The target is a lumazine-binding protein from Sphingobacterium, or possibly one domain of it: MKTLVKTFVATAMIAISTCSMASVKPEERNLITADLAIDEYVGAMTEGQVANLDRLFTSDFNQKICGKQDLNHSRSEMIEFLKKQKGIKMNCKTTTQIVEELPDYAIAKVTMQFDGFSKTDLITLVKENGAWKISKSVNSYK

The starting design is a 78-residue minibinder: MKTDEEYKEEAEKLIEEILKKYGLDEKEAPPVKYKKDKTFSENIASVLYASLDMFENDNLDKEKAKKAVSLLKAVLKQ

Computed backbone of the complex, before any changes:
Amino acid sequence: MKTLVKTFVATAMIAISTCSMASVKPEERNLITADLAIDEYVGAMTEGQVANLDRLFTSDFNQKICGKQDLNHSRSEMIEFLKKQKGIKMNCKTTTQIVEELPDYAIAKVTMQFDGFSKTDLITLVKENGAWKISKSVNSYK
Amino acid sequence: MKTDEEYKEEAEKLIEEILKKYGLDEKEAPPVKYKKDKTFSENIASVLYASLDMFENDNLDKEKAKKAVSLLKAVLKQ
Repeated sequence: MKTLVKTFVATAMIAISTCSMASVKPEERNLITADLAIDEYVGAMTEGQVANLDRLFTSDFNQKICGKQDLNHSRSEMIEFLKKQKGIKMNCKTTTQIVEELPDYAIAKVTMQFDGFSKTDLITLVKENGAWKISKSVNSYK
Repeated sequence: MKTDEEYKEEAEKLIEEILKKYGLDEKEAPPVKYKKDKTFSENIASVLYASLDMFENDNLDKEKAKKAVSLLKAVLKQ
């Protein structure tokens, strides 16, 4: 009878949930894949998720804005910009695509579709000491 | 987190700066239709984010400037 199976499963699920509340926050070292680093970046850019931006970017991170050759943002400028957006969930449709992936290097395309404009952001990711980080962003609007 | 009034002030200021920088008459950028499936904060934050990002980084041209102003006006009328 399906009733006996449901009772067994429900009891186990409650006990598991209670026990896991004592766990430490798992934010450190969870960027073990390029996909996880891309997801963290998108969450910061579009959903105001800014808890651990320091792990996300390499020390030499640079963002170039297409249009003028000398328009660049440093790592600290990027982090400051993202922190100003803390908690804001944007009305945009985001897509991600890995363009190239090697063992310690990746290129991904992030597209943010706003009403009226589309931002294309080509990001370079590197693996440093087992953690994936973003080393470069080049973006433009259409 | 910004208040609705702070967003309105930023958007109104940005409209003025864009019109001035690109030599636009307000008539050249009438408000457009804008989707209302999100809150005011989400809509204005998104339009302001894209418009401010392009403006501050000199990534606007005259046509994009008209569109940005039109979208900002549309959300401000919410």

The binder's second helix lies across target residues Phe81, Met90, Phe114, Phe117 and Tyr141, with polar links to Asn91 and Lys119. Its far end reaches the target's Ile65 and Leu71, while the third helix covers the target's 115–117 stretch. Every structure and every effect on binding here comes from computational prediction, not measurement.

## Round 1: position 43

What happens when we change the binder's asparagine 43 to glutamine? The mutation is predicted to diminish binding. Asn43, in the second helix, hydrogen-bonds to the target's Asn91. Glutamine may hold the same amide too far out, but its complex is too uncertain to tell.

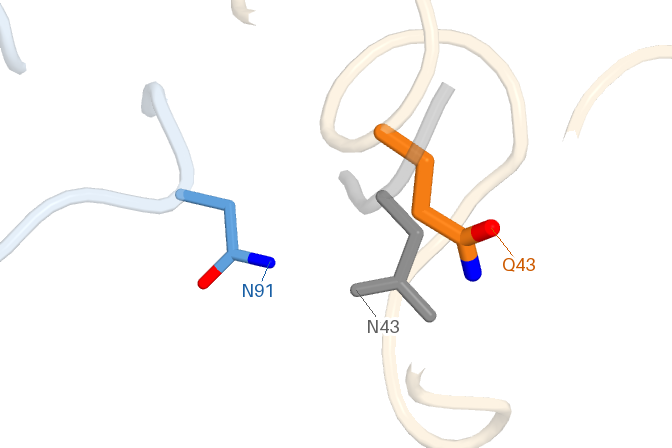
Asparagine 43 to glutamine beside Asn91, with the old side chain gray, the new one orange and target residues blue. Only one of the repeated predictions is pictured each time, with dashes for its possible hydrogen bonds; the description keeps to bonds found in a majority of the models.

## Round 2: position 68

How about alanine 68 to leucine, in the third helix? Computed binding hardly moves. Ala68 rests on the target's Phe117, whereas leucine finds no consistent partner. Contacts are gained and lost along the second helix, perhaps cancelling out. We keep alanine.

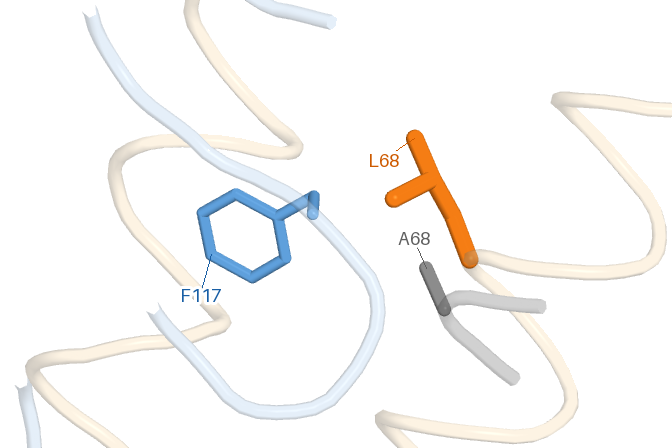
Alanine 68 to leucine, with the target's Phe117.

## Round 3: position 34

What does tyrosine 34 to phenylalanine do? It brings a large predicted loss. Tyr34 lies in a binder loop against the target's Asp115. Only a hydroxyl is removed, yet the variant cannot be placed reliably, and the contacts do not explain why.

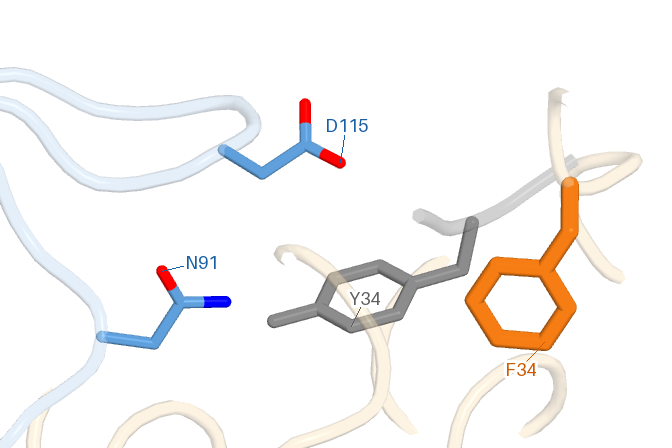
Tyrosine 34 to phenylalanine, overlaid on the earlier pose, with the target's Asn91 and Asp115.

## Round 4: position 50

And alanine 50 to valine? This is predicted to boost binding, and becomes the current lead. From the second helix, Ala50 touches the target's Phe114 and Tyr141; valine keeps both and reaches Phe117. Its extra methyl groups probably fill spare room among these aromatic rings.

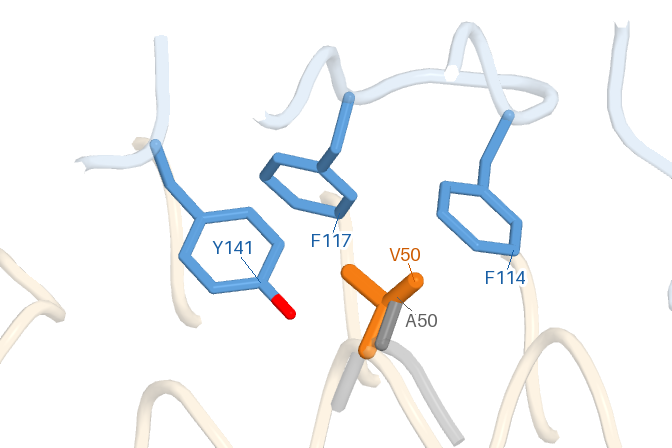
Alanine 50 to valine, with the target's Phe114, Phe117 and Tyr141.

## Round 5: position 7

What should we expect from tyrosine 7 to leucine? Predicted binding is much the same, so tyrosine stays. This first-helix residue only grazes the target's Ile88, and leucine makes no lasting contact. There was apparently little to lose.

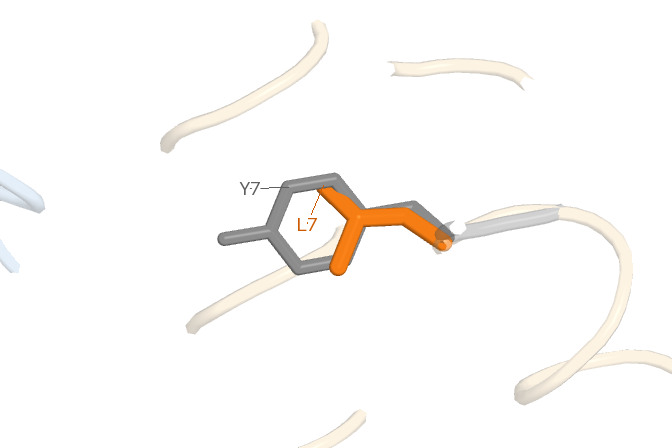
Tyrosine 7 to leucine, with the old binder overlaid on the new pose and no target residue near enough to draw.

## Round 6: position 68

How does alanine 68 to valine fare? It is expected to be a weaker binder, and is set aside. Both residues touch the target's Phe117, so contacts offer no explanation. Since the larger leucine was tolerated, valine's branching next to the backbone, awkward in a helix, is a likelier cause than size.

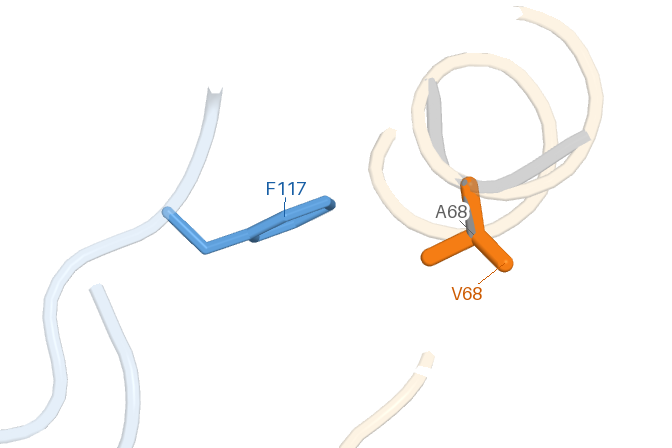
Alanine 68 to valine beside the target's Phe117, with the old binder overlaid on the new pose.

## Round 7: position 53

What follows from aspartate 53 to glutamate? The variant is predicted to bind more tightly and becomes the current lead. Asp53, in the second helix, forms a salt bridge with the target's Lys119 and both touches and hydrogen-bonds to Tyr141. Glutamate preserves all this and also meets Ile65, so the longer chain seems to add nonpolar contact without sacrificing the charge pair. Elsewhere, binder Tyr7 gains a hydrogen bond to target Gln85, and binder Asn57 gains bonds to the backbone of target Cys66 and Lys68.

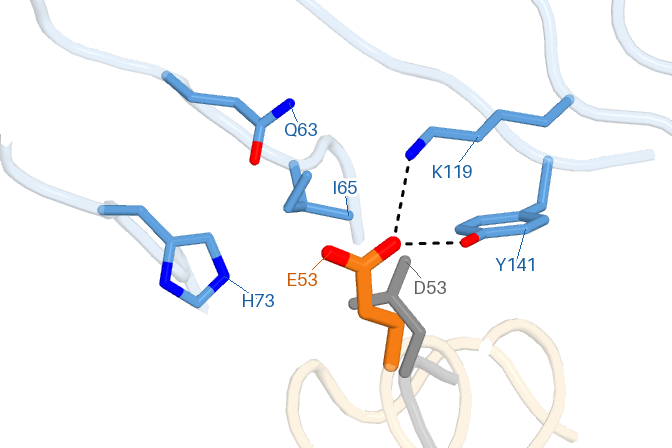
Aspartate 53 to glutamate, with the target's Gln63, Ile65, His73, Lys119 and Tyr141.

## Round 8: positions 41 and 57

What if we combine serine 41 to lysine with asparagine 57 to alanine? The result is a large predicted gain, and both mutations enter the current lead. They sit at opposite ends of the second helix, where residue 41 merely brushes the target's Ile88 before and after.

Ala57 gives up asparagine's hydrogen bond to the target's Cys66, keeps the backbone pairing with Lys68 and Gln69 and the contact with Leu71, and adds Ile65. A methyl group plausibly suits that nonpolar spot, though this round cannot divide the credit. Binder Tyr34 also gains a hydrogen bond to target Asn91, while binder Val50 slips off Phe117.

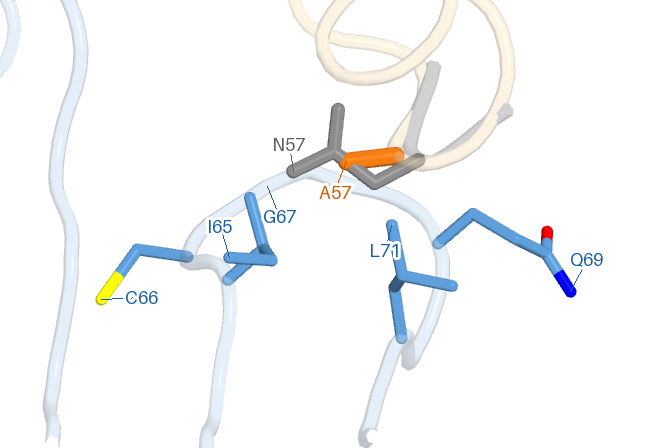
Asparagine 57 to alanine, with the target's Ile65, Cys66, Gly67, Gln69 and Leu71.

## Round 9: positions 57 and 59

Now what about alanine 57 to asparagine together with asparagine 59 to leucine? Computed binding goes down sharply, and neither is kept. Asn57 still touches the target's Ile65 and Leu71 but loses the backbone pairing. In the following binder loop, Leu59 trades a hydrogen bond to the target's Cys66 backbone for contact with Gly67 and Tyr141. Binder Glu53 also loses its salt bridge. This end of the helix seems unseated, and either mutation could be responsible.

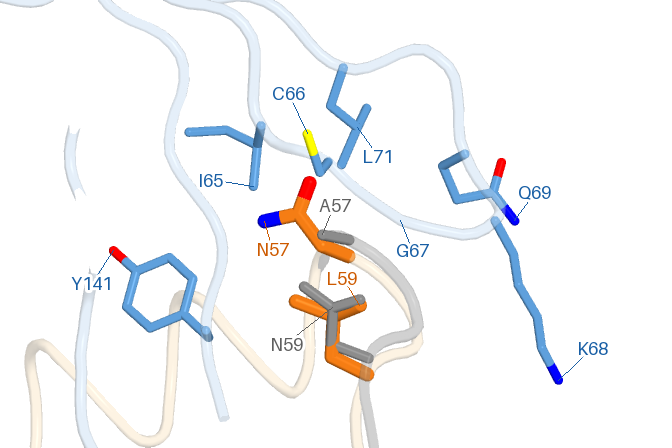
Alanine 57 to asparagine and asparagine 59 to leucine, with the target's Ile65 through Gln69, Leu71 and Tyr141.

## Round 10: position 7

Where does tyrosine 7 to serine take us? No real change in binding is predicted. By now Tyr7 hydrogen-bonds to the target's Gln85 and leans on Ile88, while serine holds neither. Those contacts look dispensable, though the current lead retains tyrosine.

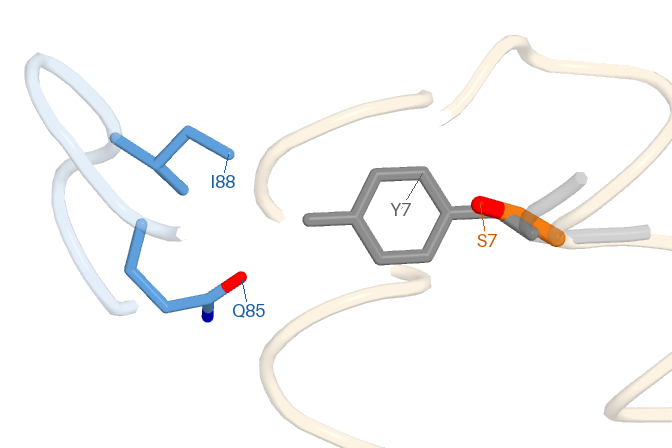
Tyrosine 7 to serine, with the target's Gln85 and Ile88.

## Round 11: position 2

What comes of lysine 2 to tyrosine? Computed binding stays level, and lysine remains. Near the binder's flexible tip, Lys2 skims the target's Lys84, whereas tyrosine settles against Lys84 and Phe8. Added contact this far out seems to count for little.

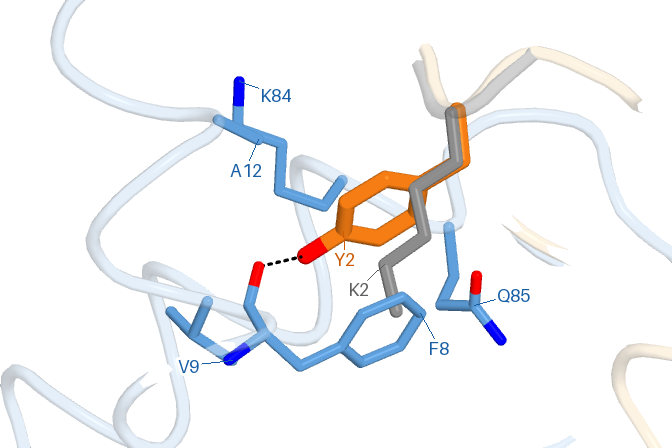
Lysine 2 to tyrosine, with the old binder overlaid on the new pose and the target's Phe8, Val9, Ala12, Lys84 and Gln85.

## Round 12: position 34

What does tyrosine 34 to phenylalanine do in the current lead? This time predicted binding is essentially unchanged. Tyr34 hydrogen-bonds to the target's Asn91 and touches Asp115; phenylalanine sustains neither. Perhaps the mutations adopted since round 3 let the interface withstand the change. Tyrosine stays.

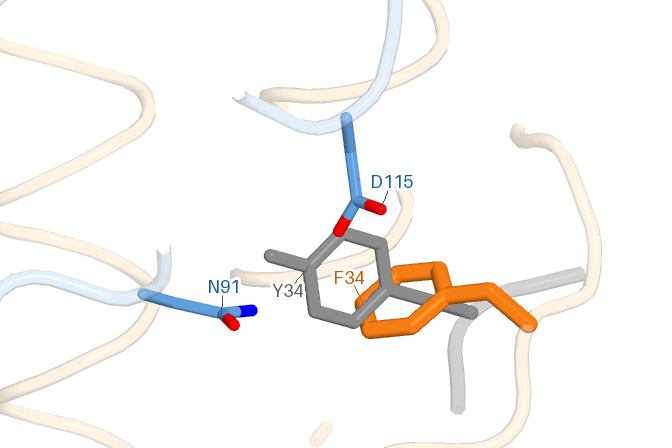
Tyrosine 34 to phenylalanine, with the target's Asn91 and Asp115.

## Round 13: position 56

And glutamate 56 to glutamine? The prediction is neutral, so we keep glutamate. Both side chains lie against the target's Leu71 from the second helix, suggesting that the charge is unimportant. New hydrogen bonds from binder Tyr34 to target Asp115 and binder Glu53 to target His73 bring no evident benefit.

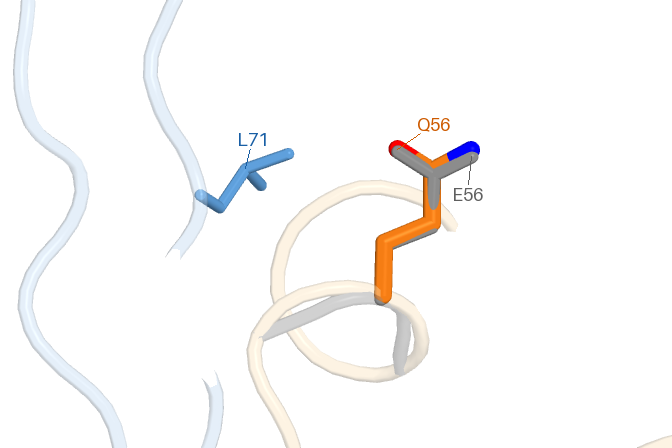
Glutamate 56 to glutamine, with the target's Leu71.

## Round 14: position 57

How does alanine 57 to histidine turn out? It is predicted to bind far more weakly, and alanine stays. Histidine retains the contacts with the target's Ile65 and Leu71 and the backbone pairing, although binder Tyr34 loses its bond to Asn91. The contacts explain little; a bulky polar ring may fit poorly so near the target's backbone.

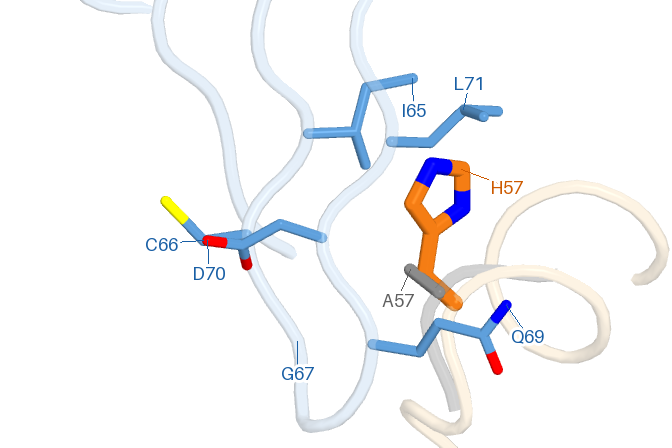
Alanine 57 to histidine, with the target's Ile65, Cys66, Gly67, Gln69, Asp70 and Leu71.

## Round 15: position 38

What is the effect of lysine 38 to valine? Computed binding holds steady, and the mutation is not adopted. Either residue in this binder loop touches the target's Asn91. Binder Tyr34 loses its contacts with Asn91 and Asp115, again suggesting that the current lead can spare them.

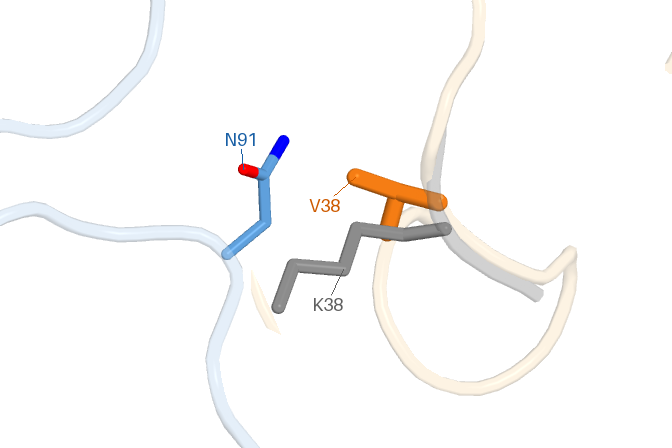
Lysine 38 to valine, with the target's Asn91.

## Round 16: position 57

What about alanine 57 to aspartate? We get a large predicted loss, and keep alanine. Aspartate still meets the target's Ile65 and Leu71 and adds a hydrogen bond to Tyr141, but the backbone pairing with Lys68 and Gln69 disappears, and binder Val50 leaves Tyr141. Burying a charge beside nonpolar residues is probably costly. Taken with asparagine and histidine, this suggests a preference for something small and nonpolar.

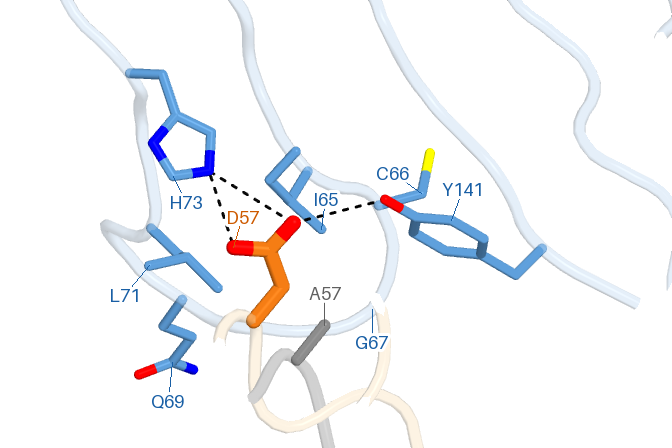
Alanine 57 to aspartate, with the target's Ile65, Cys66, Gly67, Gln69, Leu71, His73 and Tyr141.

## Round 17: positions 59 and 64

What do asparagine 59 to serine and lysine 64 to valine do together? They leave predicted binding about where it was, and neither is carried forward. Serine preserves the hydrogen bond to the target's Cys66 backbone, and valine, in the third helix, touches Phe117 as lysine did. Each appears to do its predecessor's job.

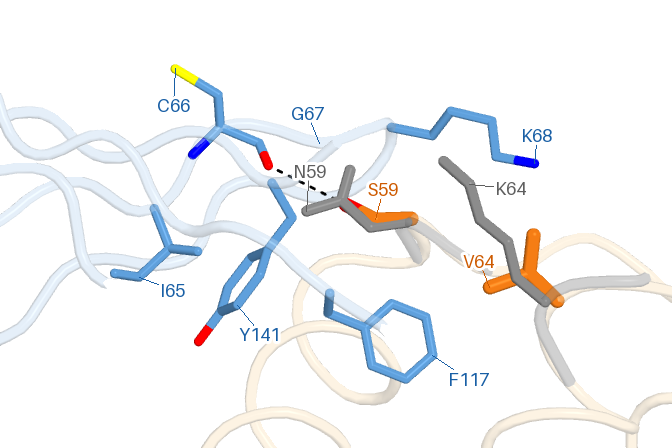
Asparagine 59 to serine and lysine 64 to valine, with the target's Ile65 through Lys68, Phe117 and Tyr141.

## Round 18: position 42

What happens with glutamate 42 to glycine? Computed binding goes up, making this the current lead. Early in the second helix, Glu42 lies against the target's Lys89; glycine only lightly touches the stretch from Ile88 to Asn91.

Removing the side chain may let that target loop approach more closely: binder Lys35 gains a backbone hydrogen bond to Asn91, and binder Lys38 reaches Met90. Binder Tyr49 shifts toward the target's Gln85, giving up Met90, Phe114 and its bond to Lys119.

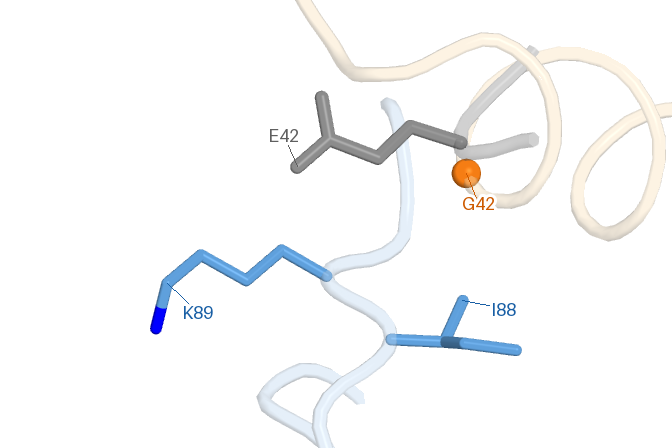
Glutamate 42 to glycine, with the target's Ile88 and Lys89.

## The design and its target

The best design overall carries Lys41, Gly42, Val50, Glu53 and Ala57. Its modelled interface is confident, and it is expected to be a much stronger binder than the start: MKTDEEYKEEAEKLIEEILKKYGLDEKEAPPVKYKKDKTFKGNIASVLYVSLEMFEADNLDKEKAKKAVSLLKAVLKQ

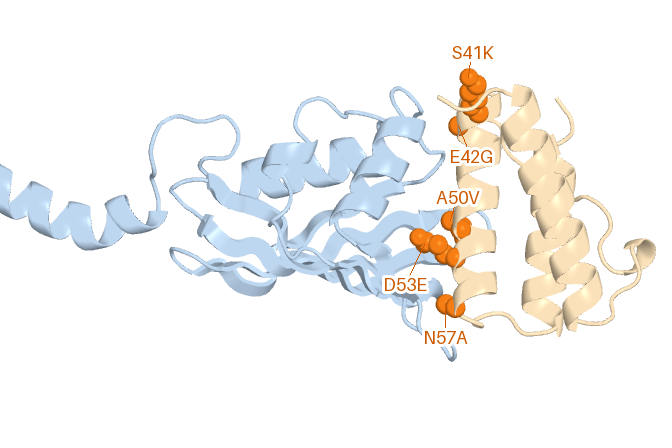
The final complex, with the target pale blue, the binder pale orange and side chains that differ from the start as orange spheres.

The predictions favor a closely fitted second helix. At binder position 50 they prefer a compact hydrophobic valine among the target's Phe114, Phe117 and Tyr141. At 53 they prefer glutamate, long enough to meet Ile65 while pairing with Lys119 and Tyr141. Position 57 does best with alanine, against Leu71 and the backbone of Lys68 and Gln69, and position 42 with glycine beside the target's 88–91 loop.

Around this core, the modelled binder holds Asn91 through Asn43 and Ser46, and covers Phe117 with its third helix. A hydrogen-bonding side chain at 59 appears to suit the target's Cys66 backbone. Binder positions 2, 7, 38, 56 and 64 tolerate the replacements tried, and Lys41 is never tested alone.

The predictions argue against bulk or charge at 57, glutamine at 43 and valine at 68. They also favor keeping Tyr34, whose replacement is harmless in a later design but very costly in the starting one.